Computed substitutions in a two-helix minibinder against a hemerythrin-like domain

The target is a hemerythrin-like domain-containing protein from Rhodocyclales, a member of a helical family best known for binding metal or oxygen. The binder is a minibinder of 64 residues. Every structure and every binding outcome described here was computed, and none was measured in the laboratory.

Target sequence: MEIVRPGLITGNKVIDQQHQDILTLAREAMSHFDESRGGNSSEFHTLLNNLATLAARHFHTEEALLRRNGCPTLEAHQKEHAAFSERILDLLMKAMAGNLDRSGLLGVMEDWTTHHLLVSDAACSPYLQERKHSDSTHTG
Starting binder sequence: MTPKERLEQAFEDRALALRVMIGRLQRRLAAGEDPEVMRAAIRAFRRGQAQNVRDFRRELRALQ

The two are predicted to dock like this:
Amino acid sequence: MEIVRPGLITGNKVIDQQHQDILTLAREAMSHFDESRGGNSSEFHTLLNNLATLAARHFHTEEALLRRNGCPTLEAHQKEHAAFSERILDLLMKAMAGNLDRSGLLGVMEDWTTHHLLVSDAACSPYLQERKHSDSTHTG
Amino acid sequence: MTPKERLEQAFEDRALALRVMIGRLQRRLAAGEDPEVMRAAIRAFRRGQAQNVRDFRRELRALQ
């Protein structure tokens, strides 16, 4: 499955970079999954922790833009963000208890890319643009 | 923004993110979910807070 597709680009460089960072970290976690099957779960825990933190940072940035730009679907976006965060925490809980749930992580990331990025963020793309500093207001 | 101001904003955004995740875990702990595992997860995010401070200090030094 290819995650890097043109439809995943919002046009906001910060948001697009954060999406890329999340996908890269998720792929890293997936690539180490089978290697830790025999014992080393601490790297998987660390990667899930980092993924959760990076996603929460990204959600804050994205929601702030949507709020500032008056996106009518902000609340629906926040619910999707909260659900993603809770699913990652469920996986972290399992990992801390010794259950390295690769299928669960893959499912969370597939849902995030195929619905949140391709549908929800795409529909809100006009509200994710930085306000132009080249307008008649100023430079700061 | 100046480069320093950009670093400060990145630090604050990450600090907020870590507080949000700790808050979610604290609510699960209060609701009675696996306390030993919840506390271990909270400690992992608290280590992230310490790392955020170290990363910020390192990046500030690199601007000088």
């Amino acid at each position: 499955m290819e995650i890097v597709r043109p439809g995943l680009i919002t046009g906001n460089k910060v948001i697009d970079q954060q999406h890329q960072d999340i996908l890269t970290l998720a792929r890293e976690a997936m690539s180490h999954f089978d290697e830790s099957r025999g014992g080393n779960s601490s790297e998987f825990h660390t990667l899930l922790n980092n993924l959760a933190t990076l996603a929460a940072r990204h959600f804050h940035t994205e929601e702030a833009l949507l709020r500032r730009n008056g996106c009518p679907t902000l609340e629906a976006h926040q619910k999707e963000h909260a659900a993603f965060s809770e699913r990652i925490l469920d996986l972290l809980m399992k990992a801390m208890a010794g259950n390295l749930d690769r299928s669960g992580l893959l499912g969370v990331m597939e849902d995030w890319t195929t619905h949140h990025l391709l549908v929800s963020d795409a529909a809100c793309s006009p509200y994710l643009q930085e306000r132009k500093h080249s307008d008649s207001t100023h430079t700061g | 923004m100046t480069p320093k101001e950009r670093l400060e904003q990145a630090f604050e955004d990450r600090a907020l993110a870590l507080r949000v995740m700790i808050g979610r875990l604290q609510r699960r702990l209060a609701a009675g979910e696996d306390p030993e595992v919840m506390r271990a997860a909270i400690r992992a995010f608290r280590r992230g807070q310490a790392q955020n401070v170290r990363d910020f200090r390192r990046e500030l030094r690199a601007l000088q």

The starting design lay across a helical surface of the target, using two of its own helices. In helix 1, the binder's Asp13 reached the target's Arg57, Leu16 met His60, Ala17 sat against Ala56 and Arg57, and Leu18 touched Thr53. Further along, Met21 covered the target's Ala52, Ala56 and Leu89. Arg24 lay over Ala82, Ser85 and Leu89 and formed a salt bridge with Glu86, while Leu25 also met Leu89. Arg28 formed salt bridges with the target's Glu86 and Asp90, and its side chain hydrogen-bonded to the backbone of Glu86. In helix 2, the binder's Val37 and Met38 contacted Met93, Val37 also reached Met96, and Phe45 rested on Asn49, Ala52, Leu89 and Leu92. The site is therefore a greasy strip of alanine, leucine and methionine, with acidic residues beside it and a basic arginine towards one end. Each step below was made on the current lead, which at first was this design.

1. The first step put glutamate in place of Asp13, leucine in place of Arg24 and phenylalanine in place of Ala40. With these substitutions, the overall complex was predicted to be far more loosely bound, and the starting design stayed the current lead. Before the change, the binder's Asp13 met the target's Arg57, Arg24 paired with Glu86, and Ala40 only grazed Met96. The variant gave no reliable pose, so its new contacts cannot be read. The bulk of Phe40 beside Met96 may have been hard to fit, but the three substitutions were not separated.

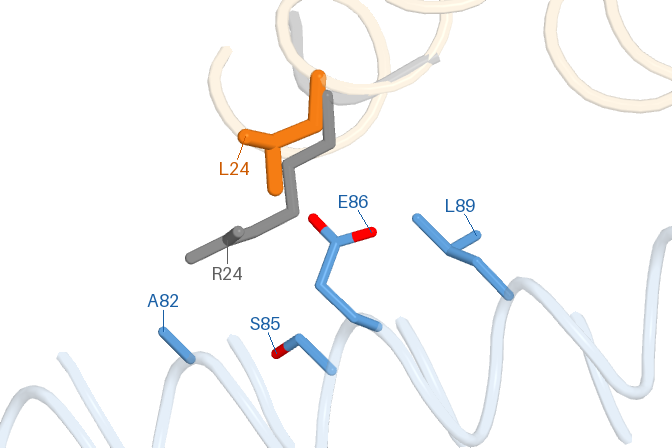
Leucine in place of the binder's Arg24, laid onto the earlier pose, with the old side chain gray, the new one orange, and the target's Ala82, Ser85, Glu86 and Leu89 blue. Only one of the repeated predictions is pictured each time, with dashes for its possible hydrogen bonds; the text goes by what most predictions agree on, which may be fewer bonds.

2. The next step combined serine in place of Leu18, methionine in place of Asp34 and methionine in place of Ala41. Binding of the target by this binder was predicted to deteriorate, and the lead was unchanged. The binder's Leu18 had rested on the target's Thr53, which Ser18 only brushed. Met34, in the loop, gained contact with Met93, and Met41 reached Leu92, Met93 and Met96, where Ala41 had only skimmed Met96. Met21 also picked up Ser85. The added contacts did not rescue the design; small, polar serine may be a poor substitute for leucine, though the loss cannot be assigned to it alone.

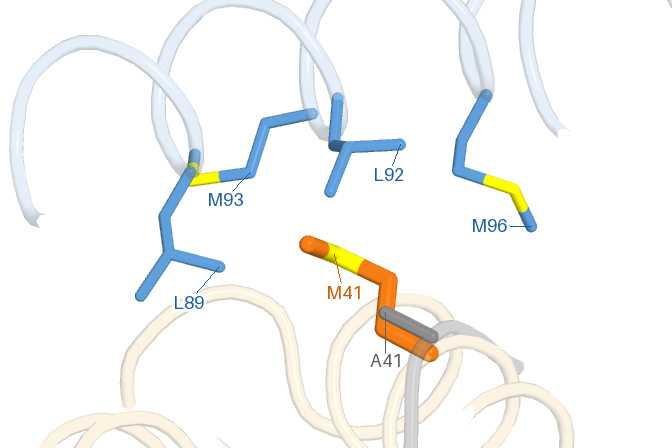
Methionine in place of the binder's Ala41, with the target's Leu89, Leu92, Met93 and Met96.

3. Here alanine replaced Leu16 and phenylalanine replaced Ala44. The binder was predicted to be much looser than the current lead, which was kept. The binder's Leu16 had covered the target's His60, and Ala44 had made only slight contact with Asn49 and Met96. No dependable pose came back for the variant. Alanine is much smaller than leucine and probably left His60 poorly covered, but Phe44 arrived in the same step and may share the blame.

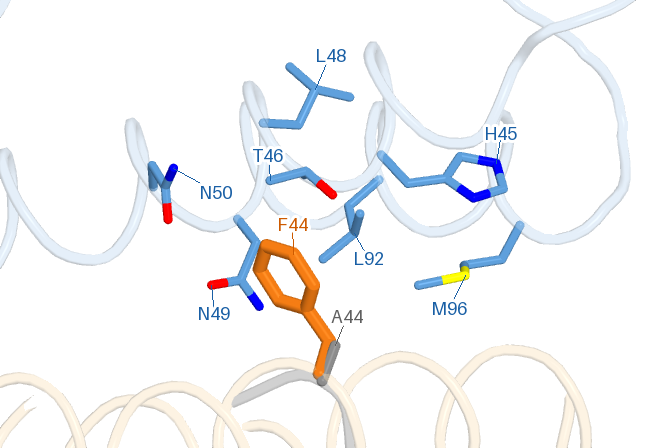
Phenylalanine in place of the binder's Ala44, laid onto the earlier pose, near the target's Asn49, Leu92 and Met96.

4. This step introduced glutamate in place of Arg28 and lysine in place of Ala44. Together they were predicted to make the binder bind the target far worse, so the lead did not move. The binder's Arg28 had been held by the target's acidic Glu86 and Asp90, while Ala44 was a minor contact. The variant's pose was too uncertain to interpret. Reversing the charge at position 28 would be expected to set acid against acid, a likely source of trouble, although Lys44 was not tested separately.

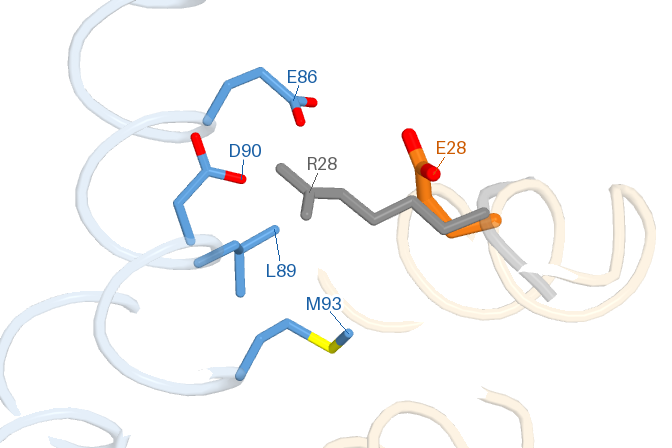
Glutamate in place of the binder's Arg28, laid onto the earlier pose, near the target's Glu86, Leu89, Asp90 and Met93.

5. Valine in place of Met21 was paired with alanine in place of Val37. When both were introduced into the current lead, binding to the target was predicted to improve, and this variant became the new lead. The listed contacts do not explain why. The binder's Val21 kept the target's Ala52 but gave up Ala56 and Leu89, and Ala37 only lightly touched Met93 and Met96. Ala41 gained contact with Met96, Phe45 lost Leu89, and the binder's Glu33 came near Asp90, a pairing of like charges. Neither substitution was isolated.

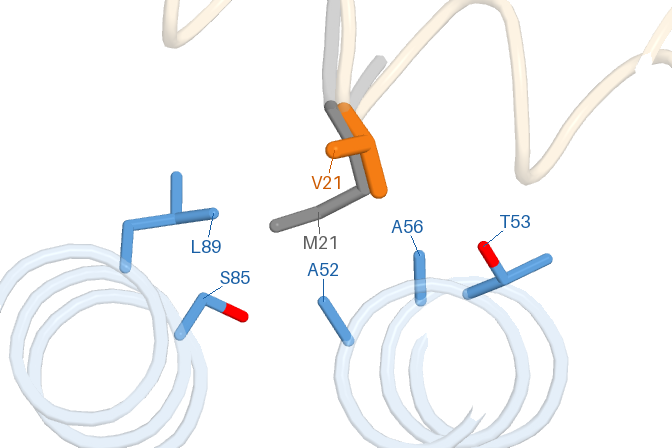
Valine in place of the binder's Met21, near the target's Ala52, Ala56 and Leu89.

6. On the new lead, glutamate took the place of Ala17 and threonine the place of Val20. With these substitutions, the complex was predicted to be held much more loosely, and the lead stood. The binder's Ala17 had been in contact with the target's Thr53, Ala56 and Arg57, and Val20 with Ala56. The variant's contacts could not be trusted. A larger, charged side chain at position 17 probably suits the small, nonpolar Ala56 poorly, but the effect of Thr20 is not separable.

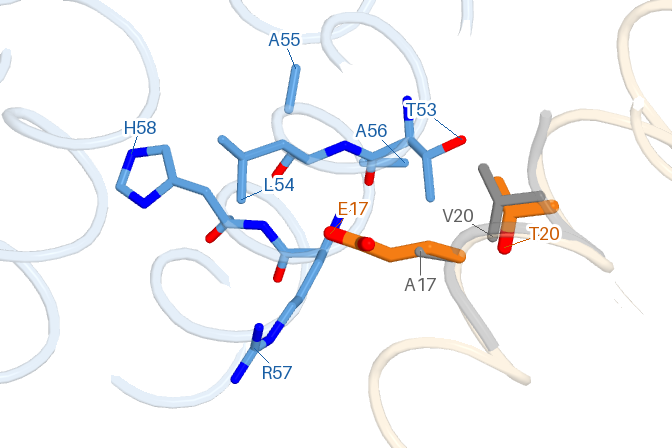
Glutamate in place of Ala17 and threonine in place of Val20 in the binder, laid onto the earlier pose, near the target's Thr53, Ala56 and Arg57.

7. Three substitutions came next: phenylalanine in place of Val21, tyrosine in place of Arg28 and asparagine in place of Phe45. Binding was predicted to deteriorate sharply, and the lead was retained. The binder's Val21 had met the target's Ala52, Arg28 had bridged to Glu86 and Asp90, and Phe45 had covered Asn49 and Leu92. The model did not settle on a usable pose. Asparagine is polar and would be expected to cover Leu92 less well than phenylalanine, but any of the three could have contributed.

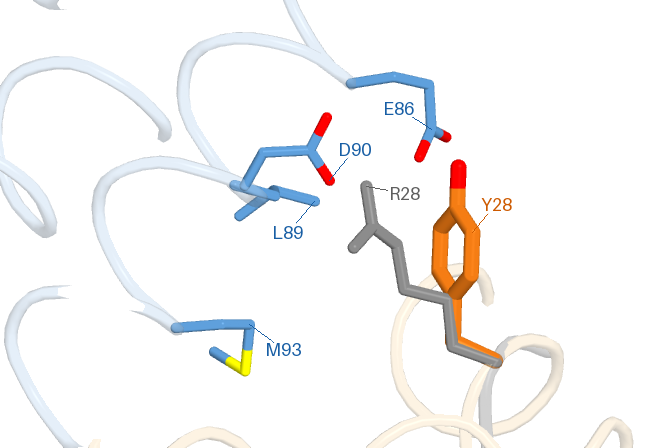
Tyrosine in place of the binder's Arg28, laid onto the earlier pose, near the target's Glu86, Leu89, Asp90 and Met93.

8. Serine replaced Ala17, proline replaced Leu25 and glutamine replaced Arg28. The resulting binder was predicted to be far looser than the current lead and was not carried forward. The old side chains had touched the target's Thr53, Ala56 and Arg57 from position 17, Leu89 from position 25, and Glu86 and Asp90 from position 28. Again the pose was too unsure to yield contacts. Proline commonly disrupts a helix, and within helix 1 it is a plausible culprit, though not a proven one.

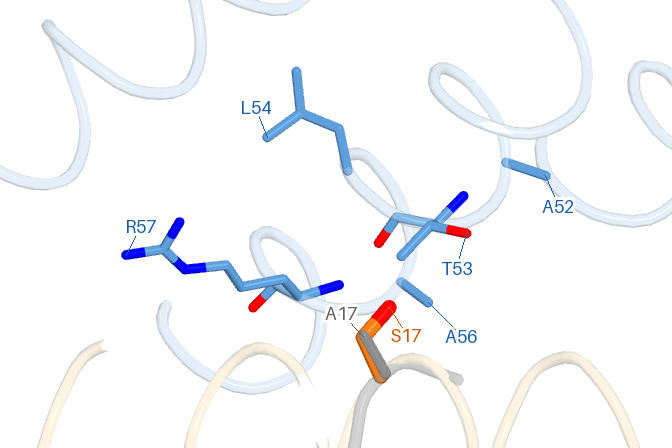
Serine in place of the binder's Ala17, laid onto the earlier pose, near the target's Thr53, Ala56 and Arg57.

9. This step joined asparagine in place of Arg28, methionine in place of Ala40 and asparagine in place of Phe45. The combination was predicted to make the binder bind the target far worse, and the lead remained. The binder's Arg28 had its salt bridges to the target's Glu86 and Asp90, Phe45 its contacts with Asn49 and Leu92, and Ala40 a faint touch on Met96. No firm pose replaced them. Asparagine carries no charge, so it could not restore the salt bridges, a loss that may have mattered alongside the others.

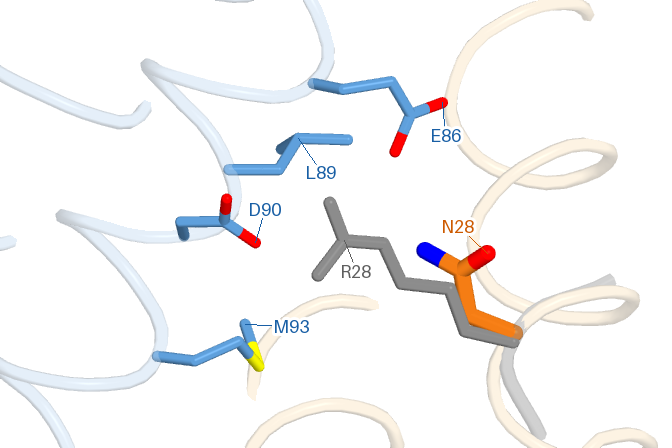
Asparagine in place of the binder's Arg28, laid onto the earlier pose, near the target's Glu86, Leu89, Asp90 and Met93.

10. Lysine went in place of Val21 and glycine in place of Arg24. When they were introduced into the current lead, predicted binding was greatly weakened, and the lead did not change. The binder's Val21 had sat on the target's Ala52, and Arg24 had spanned Ala82, Ser85 and Leu89 while pairing with Glu86. The variant's placement was unreliable. A charged lysine is probably ill suited to the nonpolar surface at Ala52, but glycine, which has no side chain to offer, was changed at the same time.

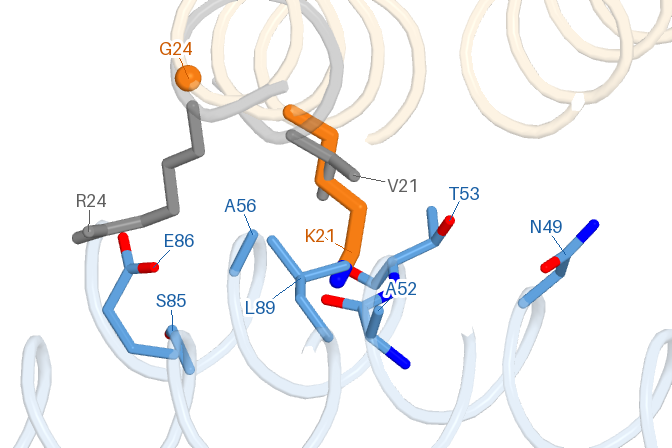
Lysine in place of Val21 and glycine in place of Arg24 in the binder, laid onto the earlier pose, near the target's Ala52, Ser85, Glu86 and Leu89.

11. The substitutions here were aspartate in place of Arg28, proline in place of Met38 and methionine in place of Ala44. Binding of the target was predicted to become much poorer, and the lead was kept. This time the binder appeared in a different pose. Asp28 formed a salt bridge with the target's Arg57 instead of pairing with Glu86 and Asp90, Pro38 touched Arg57 rather than Met93, and Met44 met Ser85. An acidic residue would be expected to avoid the acidic patch and favor arginine, which may have helped to move the binder.

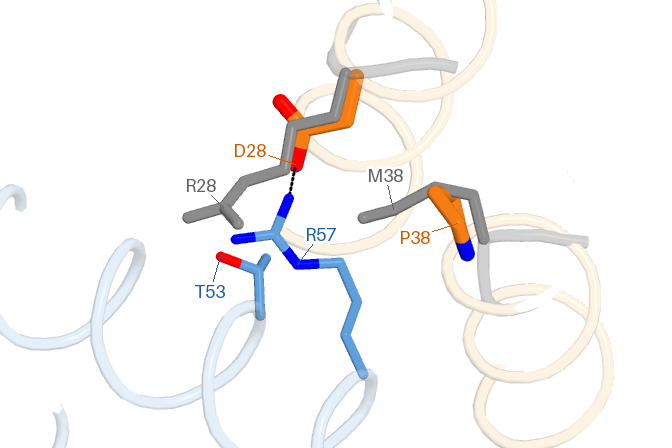
Aspartate in place of Arg28 and proline in place of Met38 in the binder, with the old binder laid onto the new pose, near the target's Thr53 and Arg57.

12. Asparagine in place of Ala17 came with methionine in place of Leu18. The binder was predicted to be far looser than the current lead, which stayed in place. Asn17 touched the target's Ala52 and Thr53 but no longer Ala56 or Arg57, and Met18 had no lasting target contact. The binder's Gln9 gained Arg57, while Val21 lost Ala52, Phe45 lost Asn49, and Glu33 moved away from Asp90. Asparagine is larger and more polar than alanine, which may have upset the fit here, though Met18 could also be involved.

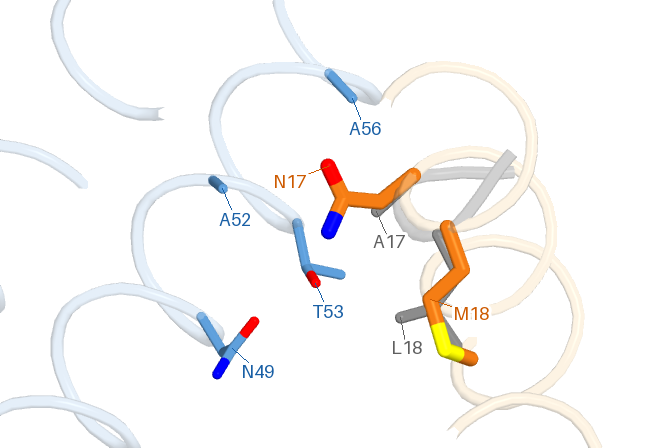
Asparagine in place of Ala17 and methionine in place of Leu18 in the binder, with the old binder laid onto the new pose, near the target's Ala52, Thr53 and Ala56.

13. Valine was placed at two positions, in place of Leu18 and in place of Ala37. With both, the complex was predicted to be about as tightly bound as before, and the existing lead was kept. The binder's Val18 touched the target's Thr53 only lightly, whereas Val37 regained fuller contact with Met93 and Met96. Leu25 added Met93, and the like-charge approach of Glu33 to Asp90 disappeared. Slightly less nonpolar cover at position 18 may have been offset by more at position 37.

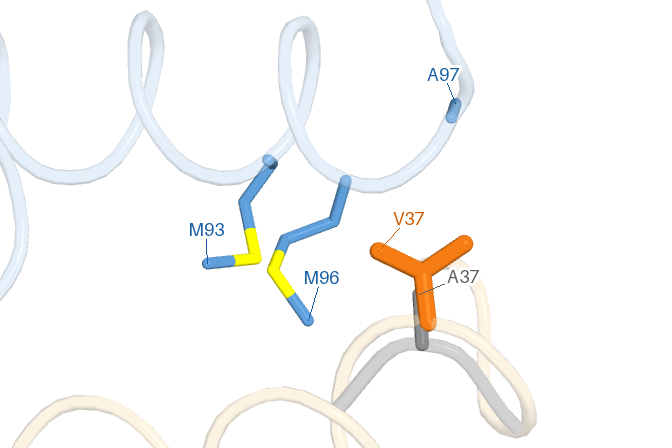
Valine in place of the binder's Ala37, near the target's Met93, Met96 and Ala97.

14. Phenylalanine replaced Leu18, methionine replaced Val21 and methionine replaced Arg24. Together they were predicted to make the binder bind the target better, and this variant became the current lead. Phe18 had no steady contact with the target. Met21 exchanged the target's Ala52 for Leu89 and Leu92, and Met24 kept Ser85, Glu86 and Leu89 but lost Ala82 and the salt bridge. Leu16 gained Ala56, Leu25 gained Met93 and Phe45 gained Leu89, while Ala17 lost its contacts. Methionine is long and nonpolar, which probably suits the leucines here, but no single substitution can claim the gain.

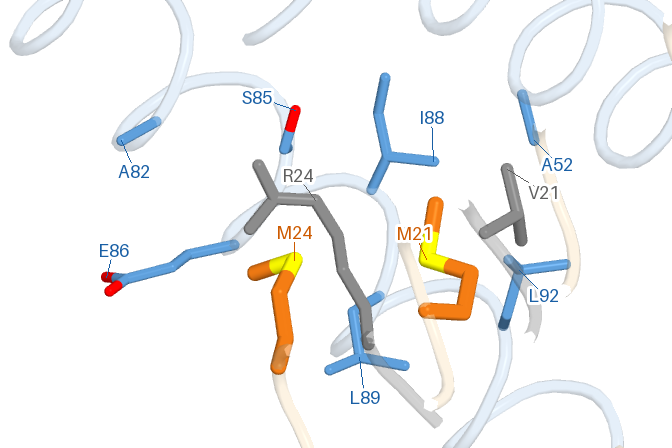
Methionine in place of Arg24 and of Val21 in the binder, near the target's Ser85, Glu86, Leu89 and Leu92.

15. On this lead, isoleucine took the place of Gln9 and histidine that of Asp13. Introducing them was predicted to weaken binding severely, and the lead was unchanged. The binder's Asp13 had formed a salt bridge with the target's Arg57; His13 still touched Arg57 but without that bridge. Gln9 had made a slight contact with Arg57, which Ile9 did not keep. Met21 also lost Leu92, and Phe45 lost Met96. Histidine lacks aspartate's negative charge, a likely part of the loss, with Ile9 as a possible second cause.

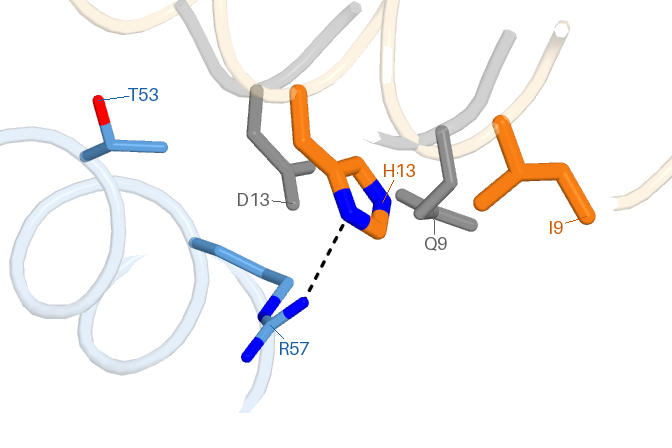
Histidine in place of Asp13 and isoleucine in place of Gln9 in the binder, near the target's Thr53 and Arg57.

16. Isoleucine in place of Leu16 was combined with arginine in place of Met24. Binding was predicted to deteriorate heavily, and the lead held. The binder's Ile16 kept the target's Ala56 but lost His60. Arg24 recovered Ala82 and the salt bridge with Glu86, still touched Ser85, and gave up Leu89. The regained charge pairing evidently did not make up for the rest of the change; lost nonpolar cover on Leu89 may be one reason, but Ile16 confuses the reading.

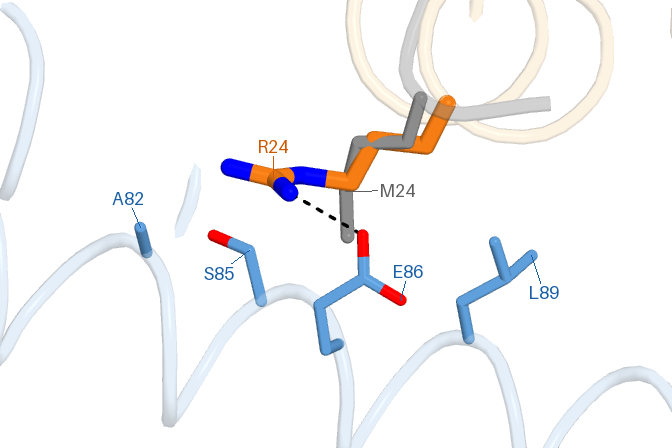
Arginine in place of the binder's Met24, near the target's Ala82, Ser85, Glu86 and Leu89.

17. Glutamate in place of Asp13 was joined by aspartate in place of Arg14. With these substitutions, the complex was predicted to be much more loosely bound, and the lead was not replaced. Glu13 kept both contact and salt bridge with the target's Arg57, and Asp14 added another. Yet the pose shifted: Ala17 gained Ala56, Phe18 gained Thr53 and Met21 gained Ala52, while Leu16 lost Ala56, Met21 lost Leu92 and Phe45 lost Met96. The extra acid may have drawn the binder towards Arg57 at the expense of nonpolar contacts elsewhere.

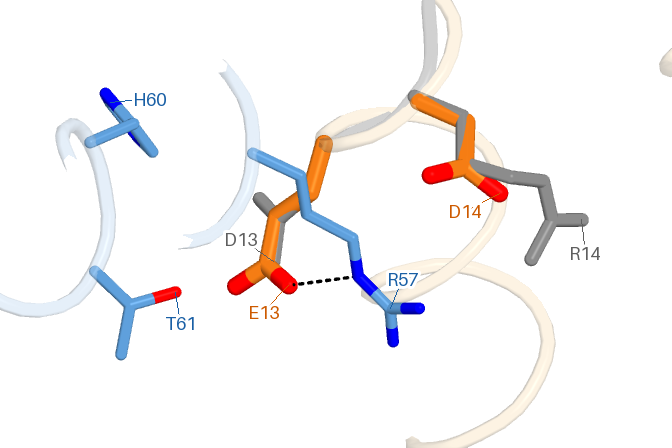
Glutamate in place of Asp13 and aspartate in place of Arg14 in the binder, with the old binder laid onto the new pose, near the target's Arg57, His60 and Thr61.

The best design overall was therefore the lead from step 14, predicted to bind far better than the starting design. It differs from the start by Phe18, Met24 and Ala37; position 21 had returned to its original methionine.

Final binder sequence: MTPKERLEQAFEDRALAFRVMIGMLQRRLAAGEDPEAMRAAIRAFRRGQAQNVRDFRRELRALQ

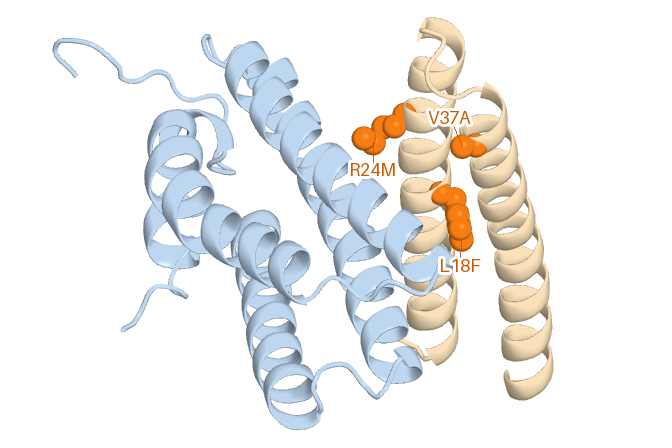
The whole final complex, with the target pale blue, the binder pale orange, and the side chains that differ from the start, Phe18, Met24 and Ala37, as orange spheres.

Taken together, the predictions favor a binder that lays a nonpolar strip along the target's Leu89, Leu92, Met93 and Met96 and places charges only at its edges. In the final model, the binder's Met21, Met24, Leu25, Met38, Ala41 and Phe45 form that strip. Position 24 did best as methionine, although leucine failed there in different company, so being nonpolar was not enough by itself. Position 21 appeared in improved designs as both valine and methionine, while phenylalanine and lysine came with large losses. Asparagine at position 45 accompanied a large loss both times.

At the edges, the predictions favor an acid facing the target's Arg57 and a base facing Asp90. Asp13 fills the first role, yet glutamate there kept the salt bridge in step 17 and the design still fared much worse, so pairing alone is not sufficient. Arg28 fills the second, and all five of its replacements came with large losses, though always alongside other changes. Leucine at position 16, over the target's Ala56 and His60, and small, nonpolar alanine at position 17 also look worth keeping, with the same reservation. Position 18 is less clear: phenylalanine was part of an improvement without steadily touching the target, so its benefit, if any, may be indirect. What the predictions advise against is proline within the helices, acids facing Glu86 and Asp90, and extra contacts or salt bridges bought by shifting the whole binder.